Researcher: The target is a DUF2528 family protein from Flavobacterium.

Target sequence: MAIKKYTVEVTRVDEYQIEIDDAIYTDDVIEQWSESFYETEEDTRQEDFVKHLAKAMTSGGIKEGLEGFGYVKQKHDNMEAGNLLTQYTSQSKKVTEEEYSPGLFVNIINHDNDYDTEIFTNEK

Starting minibinder sequence: PSLLEQFISMLKKPEDGLKLIELARRSLASNDEKEKEEILKEIEKVTEGYDEEAKKIVAKVMFLLFPPFEGAGYYFVRKLEEELAKQ

Structure prediction before any mutation:
Amino acid sequence: MAIKKYTVEVTRVDEYQIEIDDAIYTDDVIEQWSESFYETEEDTRQEDFVKHLAKAMTSGGIKEGLEGFGYVKQKHDNMEAGNLLTQYTSQSKKVTEEEYSPGLFVNIINHDNDYDTEIFTNEK
Amino acid sequence: PSLLEQFISMLKKPEDGLKLIELARRSLASNDEKEKEEILKEIEKVTEGYDEEAKKIVAKVMFLLFPPFEGAGYYFVRKLEEELAKQ
Repeated sequence: MAIKKYTVEVTRVDEYQIEIDDAIYTDDVIEQWSESFYETEEDTRQEDFVKHLAKAMTSGGIKEGLEGFGYVKQKHDNMEAGNLLTQYTSQSKKVTEEEYSPGLFVNIINHDNDYDTEIFTNEK
Repeated sequence: PSLLEQFISMLKKPEDGLKLIELARRSLASNDEKEKEEILKEIEKVTEGYDEEAKKIVAKVMFLLFPPFEGAGYYFVRKLEEELAKQ
């Protein structure tokens, strides 16, 4: 019996189109958000904000709300089968219109559906 | 840690988190200054003894009660309710 060791890297590529109302999400609003959640840089506030949203969807999933973003509406005219933002809370209650974050919309192009692997034979 | 984890860890009693949020929402909805003063006294009672770090965490959570982050606030409350239910 011999133990073999492999290092395997898995790369996942998710893709989202994000619509944001910049009259709602001004630089000042995003800066204040950053004090509670994640860093955004002075010159790229909105870009950084939407990057954080995309990262949150990849890491936290699209079947529940997201800390710092809440419940985000999907634009239904670009919906792919199986790629749904949640219409229900983790307690299986329907999300009300009032609970959705205003001025944020996501079209999910790819989520949890595009993987590649790479294997390395060196153990260290 | 997440803001939710920080908020939960600083509470004297598990149920105080939802109480603080409810009090703050009542205050924001009120047009009666006497009612707002009474609510503030209740908040002060719940947060008695909190150090400066705990007060900052409360302020960050209260930030979610204001536009446009009310949606994130609703989500935060639902997650807090889930944690309380595990008691």

Modeller: Every structure here is modelled, and every binding outcome is predicted from that model rather than measured.

Researcher: The first candidate is A59G+Y75L. The binder's Ala59 has no steady contact, while its Tyr75 lies against the target's Glu64 to Glu67, Gly70 and Tyr71 and hydrogen-bonds to the Gly65 backbone. Is predicted binding tightened or loosened?

Modeller: Loosened, by the look of it. Leu75 loses that bond and the target's Glu64 and Glu67, and the binder's Leu4, Tyr74 and Lys79 lose polar contacts too. Leucine may cover this loop poorly, though Gly59 could also unsettle its helix.

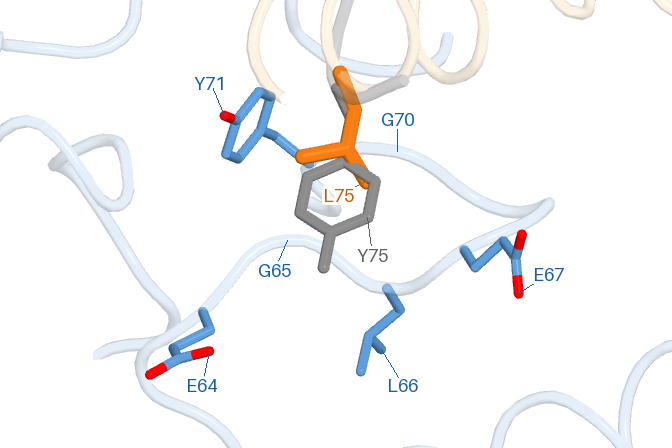
Y75L beside target Glu64 to Glu67, Gly70 and Tyr71, with the old side chain gray, the new one orange and target residues blue. Only one of the repeated predictions is pictured each time, with dashes for its possible hydrogen bonds; the description keeps to bonds found in a majority of the models.

Researcher: Is Y75L alone, removing the same ring from that loop, expected to bind worse?

Modeller: Yes, worse. Leu75 reaches only the target's Gly65, Leu66 and Gly70. Tyrosine probably suits this spot because glycines leave the backbone exposed to a flat ring and its hydroxyl. The starting design remains the baseline.

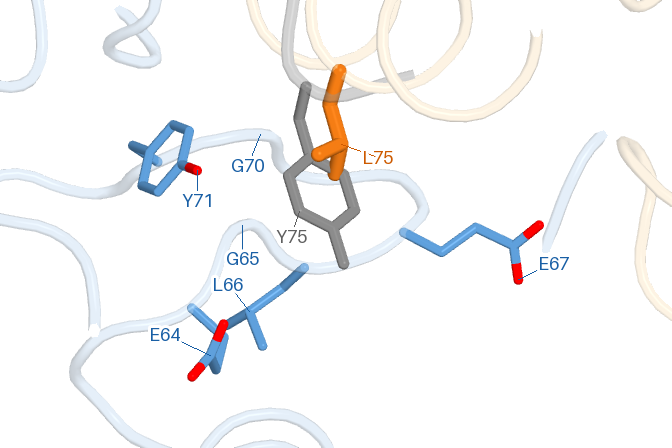
Y75L with target Glu64 to Glu67, Gly70 and Tyr71.

Researcher: Assume Y74R+Y75M is introduced, also replacing the tyrosine that touches target Glu98 and Glu99 and hydrogen-bonds to Glu98. Is binding predicted to drop?

Modeller: No, it's predicted to stay about level, and the baseline stands. Arg74 rests against target Glu98, and Met75 against Gly65, Gly70 and Tyr71. Positive charge near the glutamates might offset the lost packing, or flexible methionine might fit better than leucine.

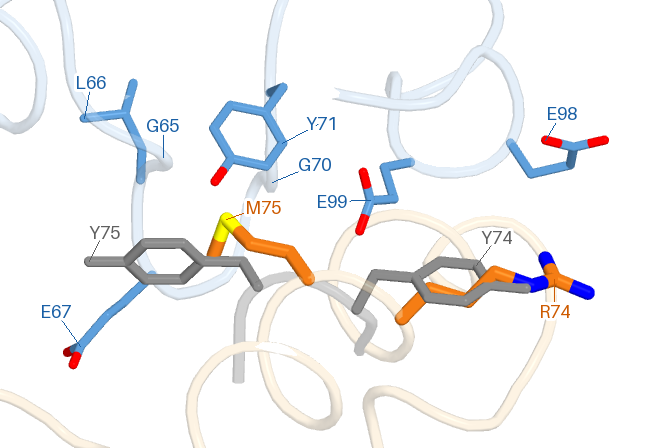
Y74R+Y75M with target Gly65, Gly70, Tyr71, Glu98 and Glu99.

Researcher: Binder Pro68 sits against target Ile24, Tyr25 and Val29, and binder Lys79 forms a salt bridge with target Glu64. Is P68M+K79N tolerated without loss of predicted affinity?

Modeller: No, much is lost, and the model cannot place the binder reliably. Removing proline may relax the binder's loop, while asparagine cannot form the salt bridge. Either could be responsible.

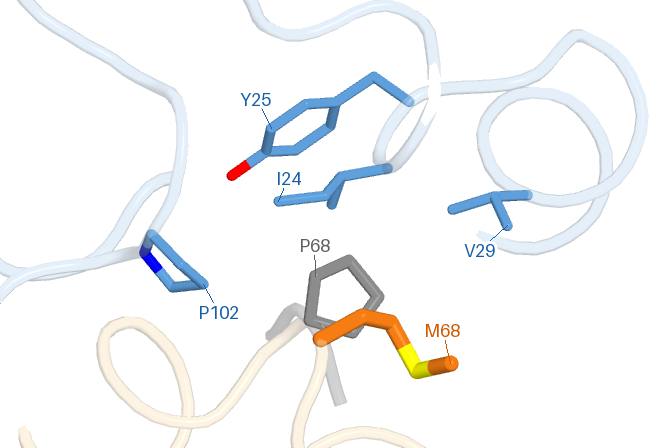
P68M with target Ile24, Tyr25, Val29 and Pro102.

Researcher: Y75L+E82R changes the loop-covering tyrosine and a glutamate that hydrogen-bonds to target Ser90 and touches Gln91, close to the like-charged Glu64. Does it compromise modelled recognition?

Modeller: Yes, recognition is compromised. Leu75 again lacks the backbone bond, and Arg82 finds no stable partner. Y75L already does harm alone, and removing the possible charge repulsion doesn't rescue it.

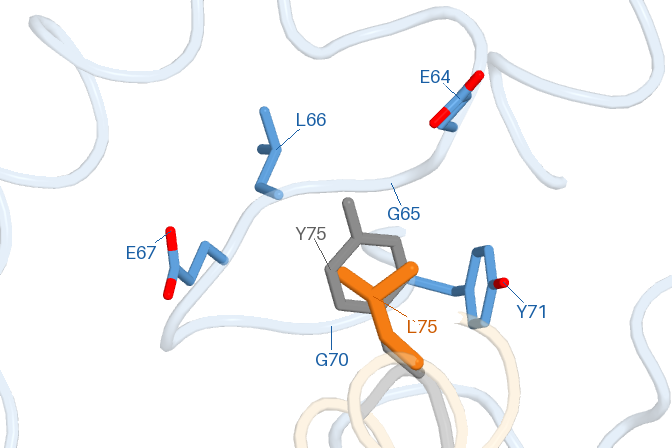
Y75L against target Glu64 to Glu67, Gly70 and Tyr71.

Researcher: Binder Leu4 makes a backbone hydrogen bond with target Glu67, and binder Lys60 leans on target Ser36. Does L4Y+K60S gain or lose predicted affinity?

Modeller: It gains, and becomes the baseline. Tyr4 keeps the backbone bond, and Ser60 now hydrogen-bonds to target Ser36, although binder Tyr74 loses its bond to target Glu98. A short polar side chain plausibly suits that helix surface, but neither mutation is isolated.

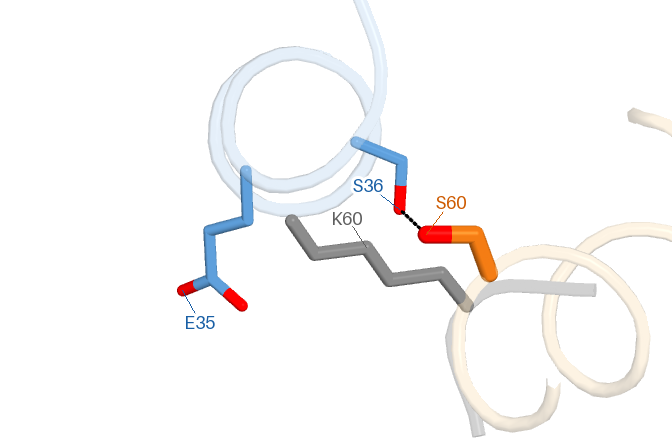
K60S with target Glu35 and Ser36.

Researcher: S60R+A72R replaces that serine and an alanine nestled against the target's Gly68 and Phe69. Is binding tightened or loosened in the prediction?

Modeller: Greatly loosened, with no dependable docking arrangement. Arginine is probably too large and too charged for the snug spot at binder position 72, though the change at 60 may contribute.

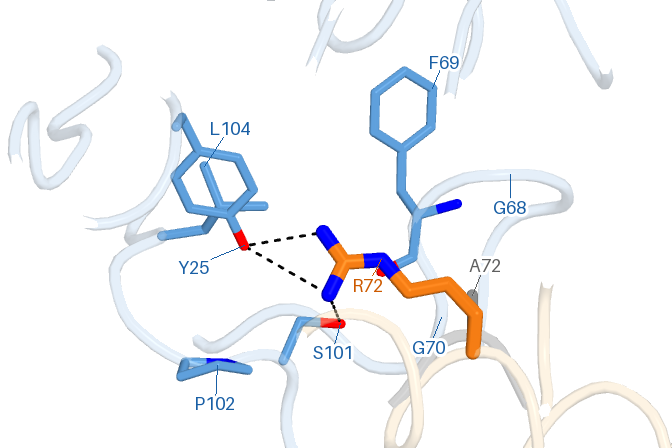
A72R with target Tyr25, Gly68, Phe69, Gly70 and Ser101.

Researcher: Consider P68V+F69L+Y74K+Y75N. Binder Pro68 and Phe69 together cover target Ile24, Tyr25, Val29, Trp33 and Phe49, while Tyr74 touches target Glu99 and Tyr75 covers the loop around Gly65. Is this candidate expected to bind worse?

Modeller: Yes, far worse, and its placement is uncertain. Losing rings from both the hydrophobic patch and the glycine-rich loop likely removes too much packing at once.

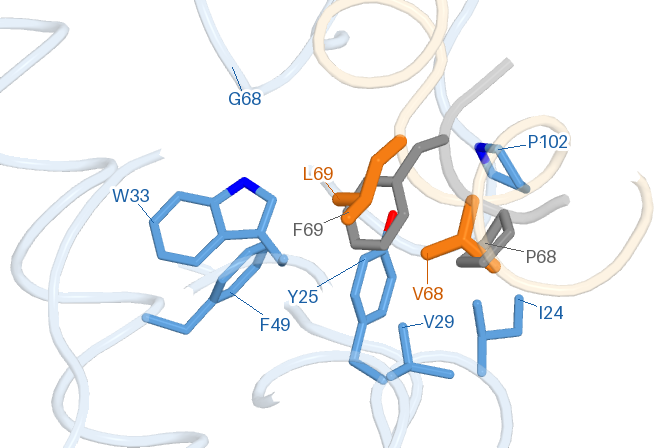
P68V+F69L with target Ile24, Tyr25, Val29, Trp33 and Phe49.

Researcher: Suppose we introduce S2P+Y4L+L64M+A72I. Binder Ser2 grazes target Glu67 and Tyr4 bonds to it through the backbone, Leu64 touches target Phe37, and Ala72 meets target Gly68 and Phe69. Is binding predicted to drop?

Modeller: No, it's predicted to rise, so all these mutations enter the baseline. Pro2, Leu4 and Met64 keep their predecessors' contacts, while Ile72 and binder Phe63 now also reach target Phe37. Fuller burial of that ring may help, but no single mutation can take the credit.

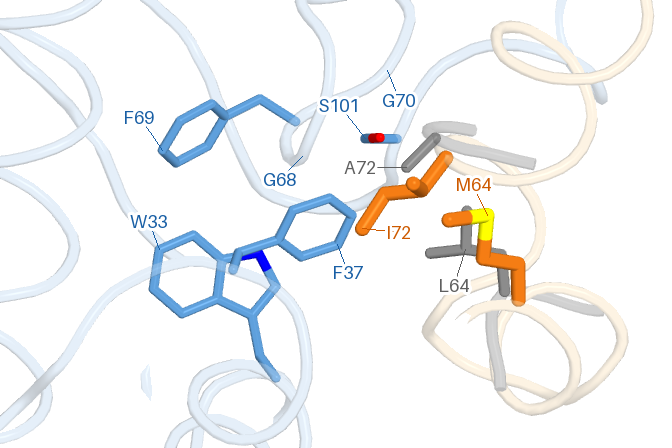
L64M+A72I with target Trp33, Phe37, Gly68 and Phe69.

Researcher: Binder Phe69 now touches target Val29 and Gln32. Binder Arg78 touches target Tyr71, bonds to the Lys94 backbone and pairs with Glu99. Is F69K+R78S tolerated without loss of computed affinity?

Modeller: No, the loss is large, and no convincing complex emerges. Lysine would bring charge to a hydrophobic patch, and serine is likely too short to replace the arginine's contacts.

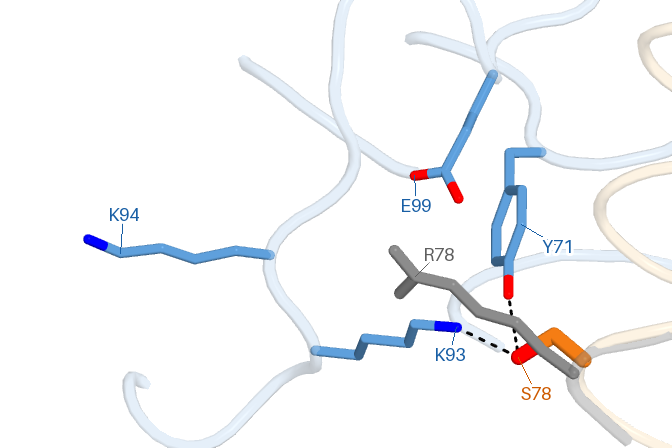
R78S with target Tyr71, Lys93, Lys94 and Glu99.

Researcher: I72A trims the isoleucine lying against the target's Phe37, Gly68 and Phe69. Does it compromise predicted recognition?

Modeller: No, recognition improves, and this becomes the baseline. Ala72 keeps target Gly68 and Phe69, binder Leu3 gains target Glu67, and binder Ser60 recovers its side-chain bond to target Ser36. The smaller residue probably lets the surfaces seat better, suggesting the earlier gain came despite isoleucine.

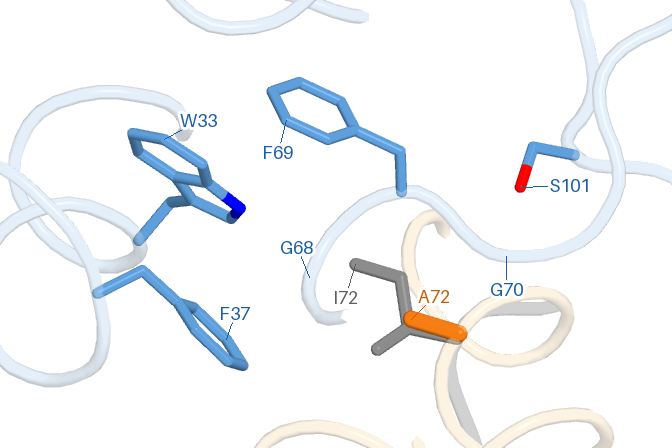
I72A with target Phe37, Gly68, Phe69 and Gly70.

Researcher: Take F69Y+Y74F+Y75R+R78L. Binder Phe69 fills the patch around target Trp33, Tyr74 lies by target Glu98 and Glu99, Tyr75 covers the Gly65 loop, and Arg78 touches target Thr89 and pairs with Glu99. Does modelled affinity rise or fall?

Modeller: It falls sharply, leaving no trustworthy binding geometry. A hydroxyl in the hydrophobic patch, the missing ring at 75 and the lost salt bridge are all possible causes.

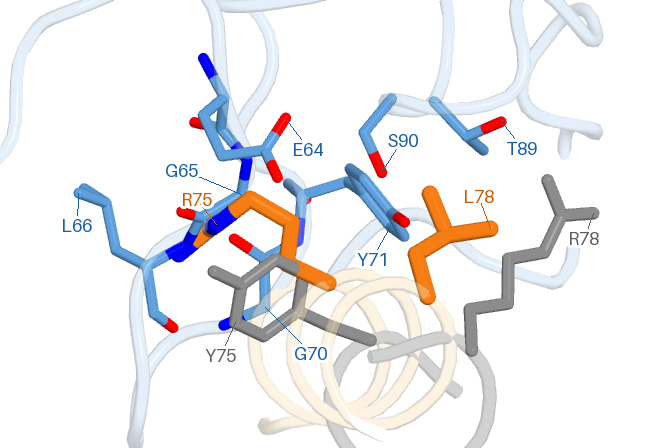
Y75R+R78L laid onto the earlier design's pose, with target Glu64, Gly65, Tyr71 and Thr89.

Researcher: P2V+Y74W+Y75H+R78Q changes those same tyrosines and arginine, plus a proline that only brushes target Tyr38 and Glu67. Is predicted binding tightened or loosened?

Modeller: Loosened, it appears. Val2 gains a backbone bond to target Glu67, Trp74 keeps both glutamates, and His75 retains the bond to target Gly65. However, His75 misses target Glu64 and Glu67, and Gln78 keeps Thr89 without the salt bridge, which may explain the decline.

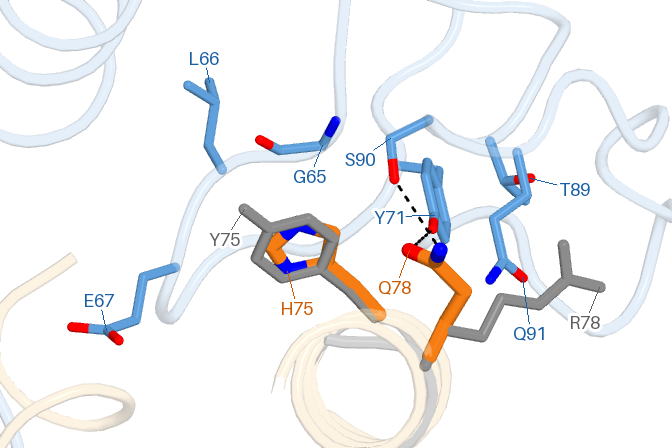
Y75H+R78Q with target Gly65, Leu66, Glu67, Tyr71 and Thr89.

Researcher: In L4D+F63R+R78K+K79E, the outgoing Leu4 bonds to target Glu67, Phe63 touches target Gln32, Trp33 and Phe37, and Arg78 and Lys79 pair with target Glu99 and Glu64. Is it expected to bind worse?

Modeller: Yes, far worse. Arg63 makes a salt bridge to target Glu35 and hydrogen bonds to Gln32 and Ser36, but abandons the aromatic rings. Both original salt bridges vanish, and Asp4 sits near the like-charged target Glu67. The new polar contacts apparently cannot compensate.

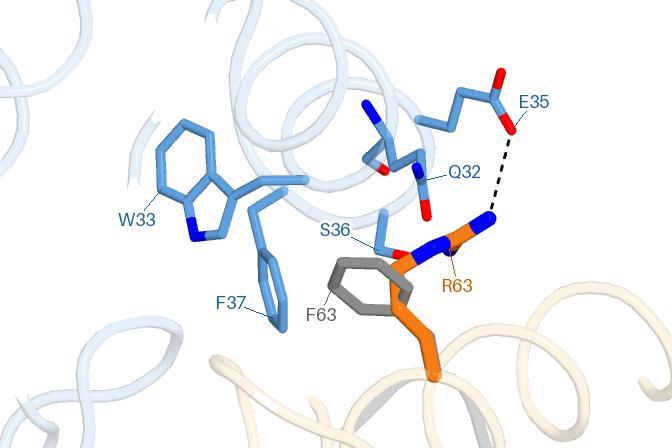
F63R with target Gln32, Trp33, Glu35, Ser36 and Phe37.

Researcher: Assume F69M+R78E is introduced, replacing the ring against target Tyr25, Val29, Trp33 and Phe49 and the arginine paired with target Glu99. Is binding predicted to drop?

Modeller: No, it's predicted to stay roughly level, so the baseline is unchanged. Met69 only skims the patch, but Glu78 lies against target Tyr71 and forms a salt bridge with Lys93. The target offers both charges here, and switching partners may offset the lost packing.

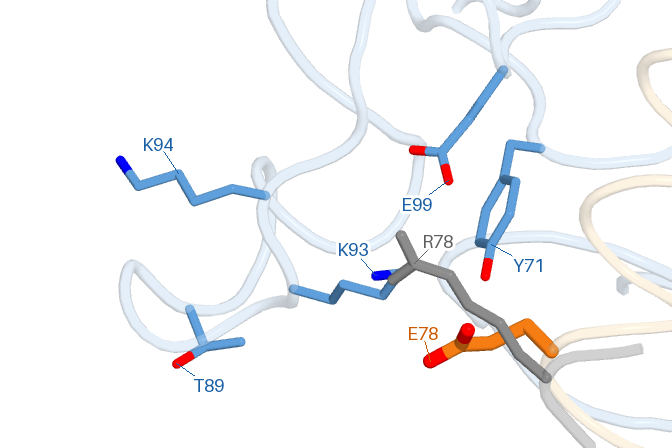
R78E with target Tyr71, Thr89, Lys93, Lys94 and Glu99.

Researcher: Binder Pro2 grazes the target, while Phe63, Pro68 and Phe69 cover its surface around Ile24, Val29, Trp33 and Phe37. Is P2N+F63M+P68M+F69V tolerated without loss of predicted affinity?

Modeller: No, a great deal is lost, and the model settles on no reliable arrangement. The replacements at 63, 68 and 69 are still hydrophobic, so shape and loop rigidity probably matter too.

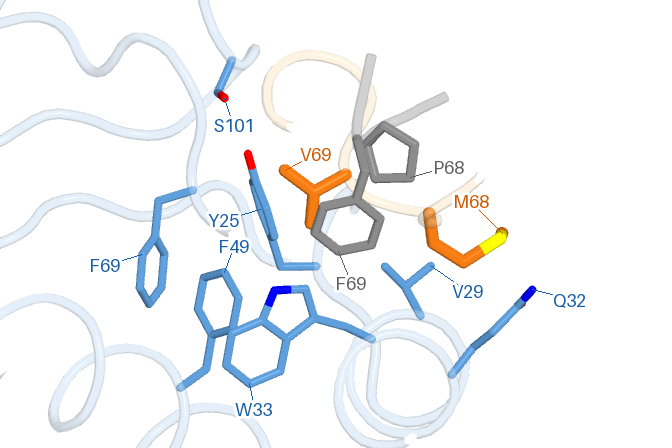
P68M+F69V with target Tyr25, Val29, Trp33 and Phe49.

Researcher: A72G removes the methyl group resting on the target's Gly68 and Phe69. Does it compromise modelled recognition?

Modeller: Yes, severely. Gly72 makes only glancing contact with target Phe69, Gly70 and Ser101, and binder Tyr75 loses target Glu64. Glycine likely leaves a gap and destabilizes the helix. Alanine seems to fill the space without isoleucine's bulk.

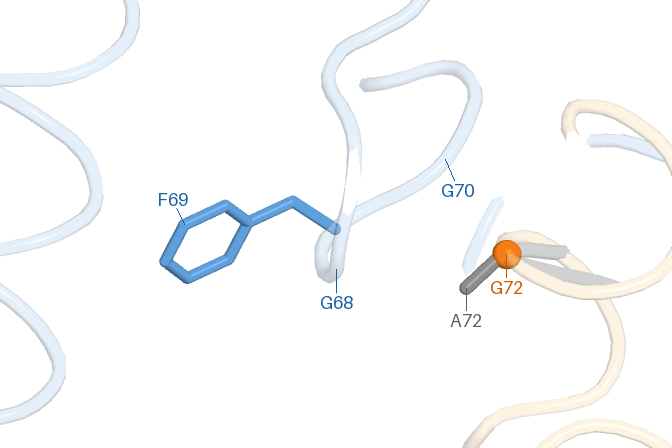
A72G with target Gly68, Phe69 and Gly70.

Researcher: Binder Pro1 and Leu4 contact target Glu67, Lys79 pairs with target Glu64, and Glu82 meets target Ser90 and Gln91. Does P1Y+L4K+K79H+E82G gain or lose predicted affinity?

Modeller: It loses heavily. Lys4 keeps the backbone bond, but Tyr1 and His79 hardly reach the target and Gly82 has no lasting contact. Binder Arg78 gains bonds to target Tyr71 and Lys94, which seemingly cannot replace the polar links at 79 and 82.

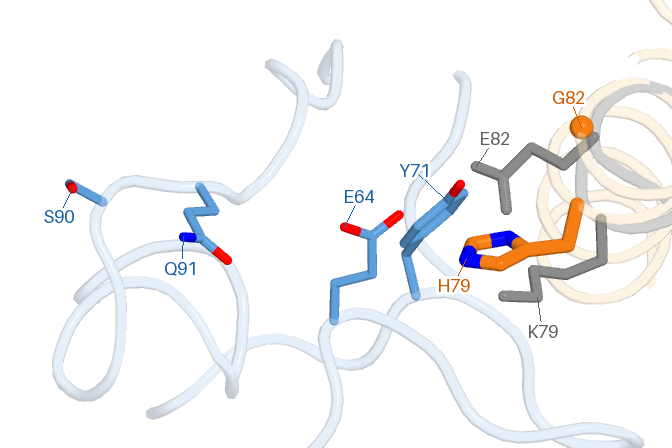
K79H+E82G with target Glu64, Tyr71, Ser90 and Gln91.

Researcher: P1F+P68F+R78Q+E82D replaces the prolines touching target Glu67 and target Ile24 and Val29, along with the partners of target Glu99 and Ser90. Is predicted binding tightened or loosened?

Modeller: Much loosened. Both phenylalanines keep the prolines' contacts, but Gln78 touches target Lys93 without a salt bridge, and the shorter Asp82 loses Ser90. Those losses, or a more flexible binder loop, could explain it.

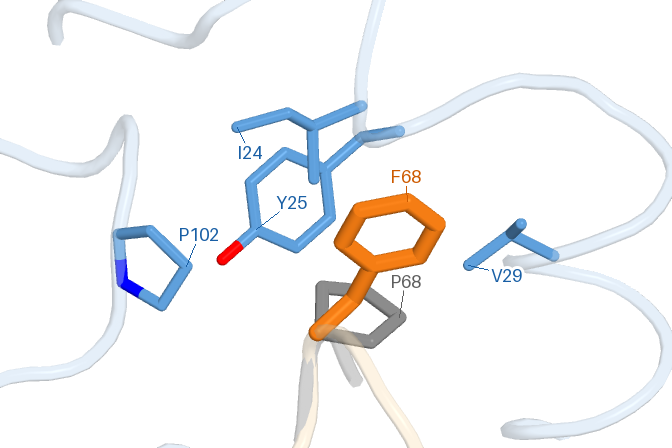
P68F with target Ile24, Tyr25, Val29 and Pro102.

Researcher: Which design is best overall?

Modeller: The baseline reached with I72A. It differs from the start by S2P+K60S+L64M and is predicted to bind far better, with a confidently modelled interface.

Its sequence: PPLLEQFISMLKKPEDGLKLIELARRSLASNDEKEKEEILKEIEKVTEGYDEEAKKIVASVMFMLFPPFEGAGYYFVRKLEEELAKQ

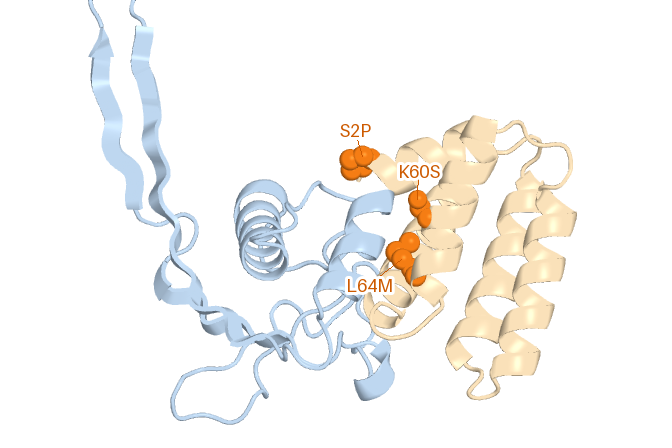
The whole final complex, with the target pale blue, the binder pale orange and side chains that differ from the start as orange spheres.

Researcher: What does this target want from a binder?

Modeller: The predictions favor hydrophobic cover from binder Phe63, Met64, Pro68 and Phe69 over the target's Ile24, Tyr25, Val29, Trp33, Phe37 and Phe49. Against the target's glycine-rich loop, they favor alanine at binder position 72 and tyrosine at 75, with the binder's first residues holding target Glu67 largely through backbone bonds.

Around these, the best design pairs binder Ser60 with target Ser36, Tyr74 with Glu98 and Glu99, Arg78 with Glu99, Lys79 with Glu64, and Glu82 with Ser90. There is some latitude, since Y74R+Y75M and F69M+R78E each hold level as pairs.

The predictions argue against glycine or bulk at 72 and leucine at 75. Every candidate that replaces Pro68 or Lys79, puts charge at 63 or 69, or leaves 78 uncharged also fares worse, though always alongside other mutations, so those cautions are less certain.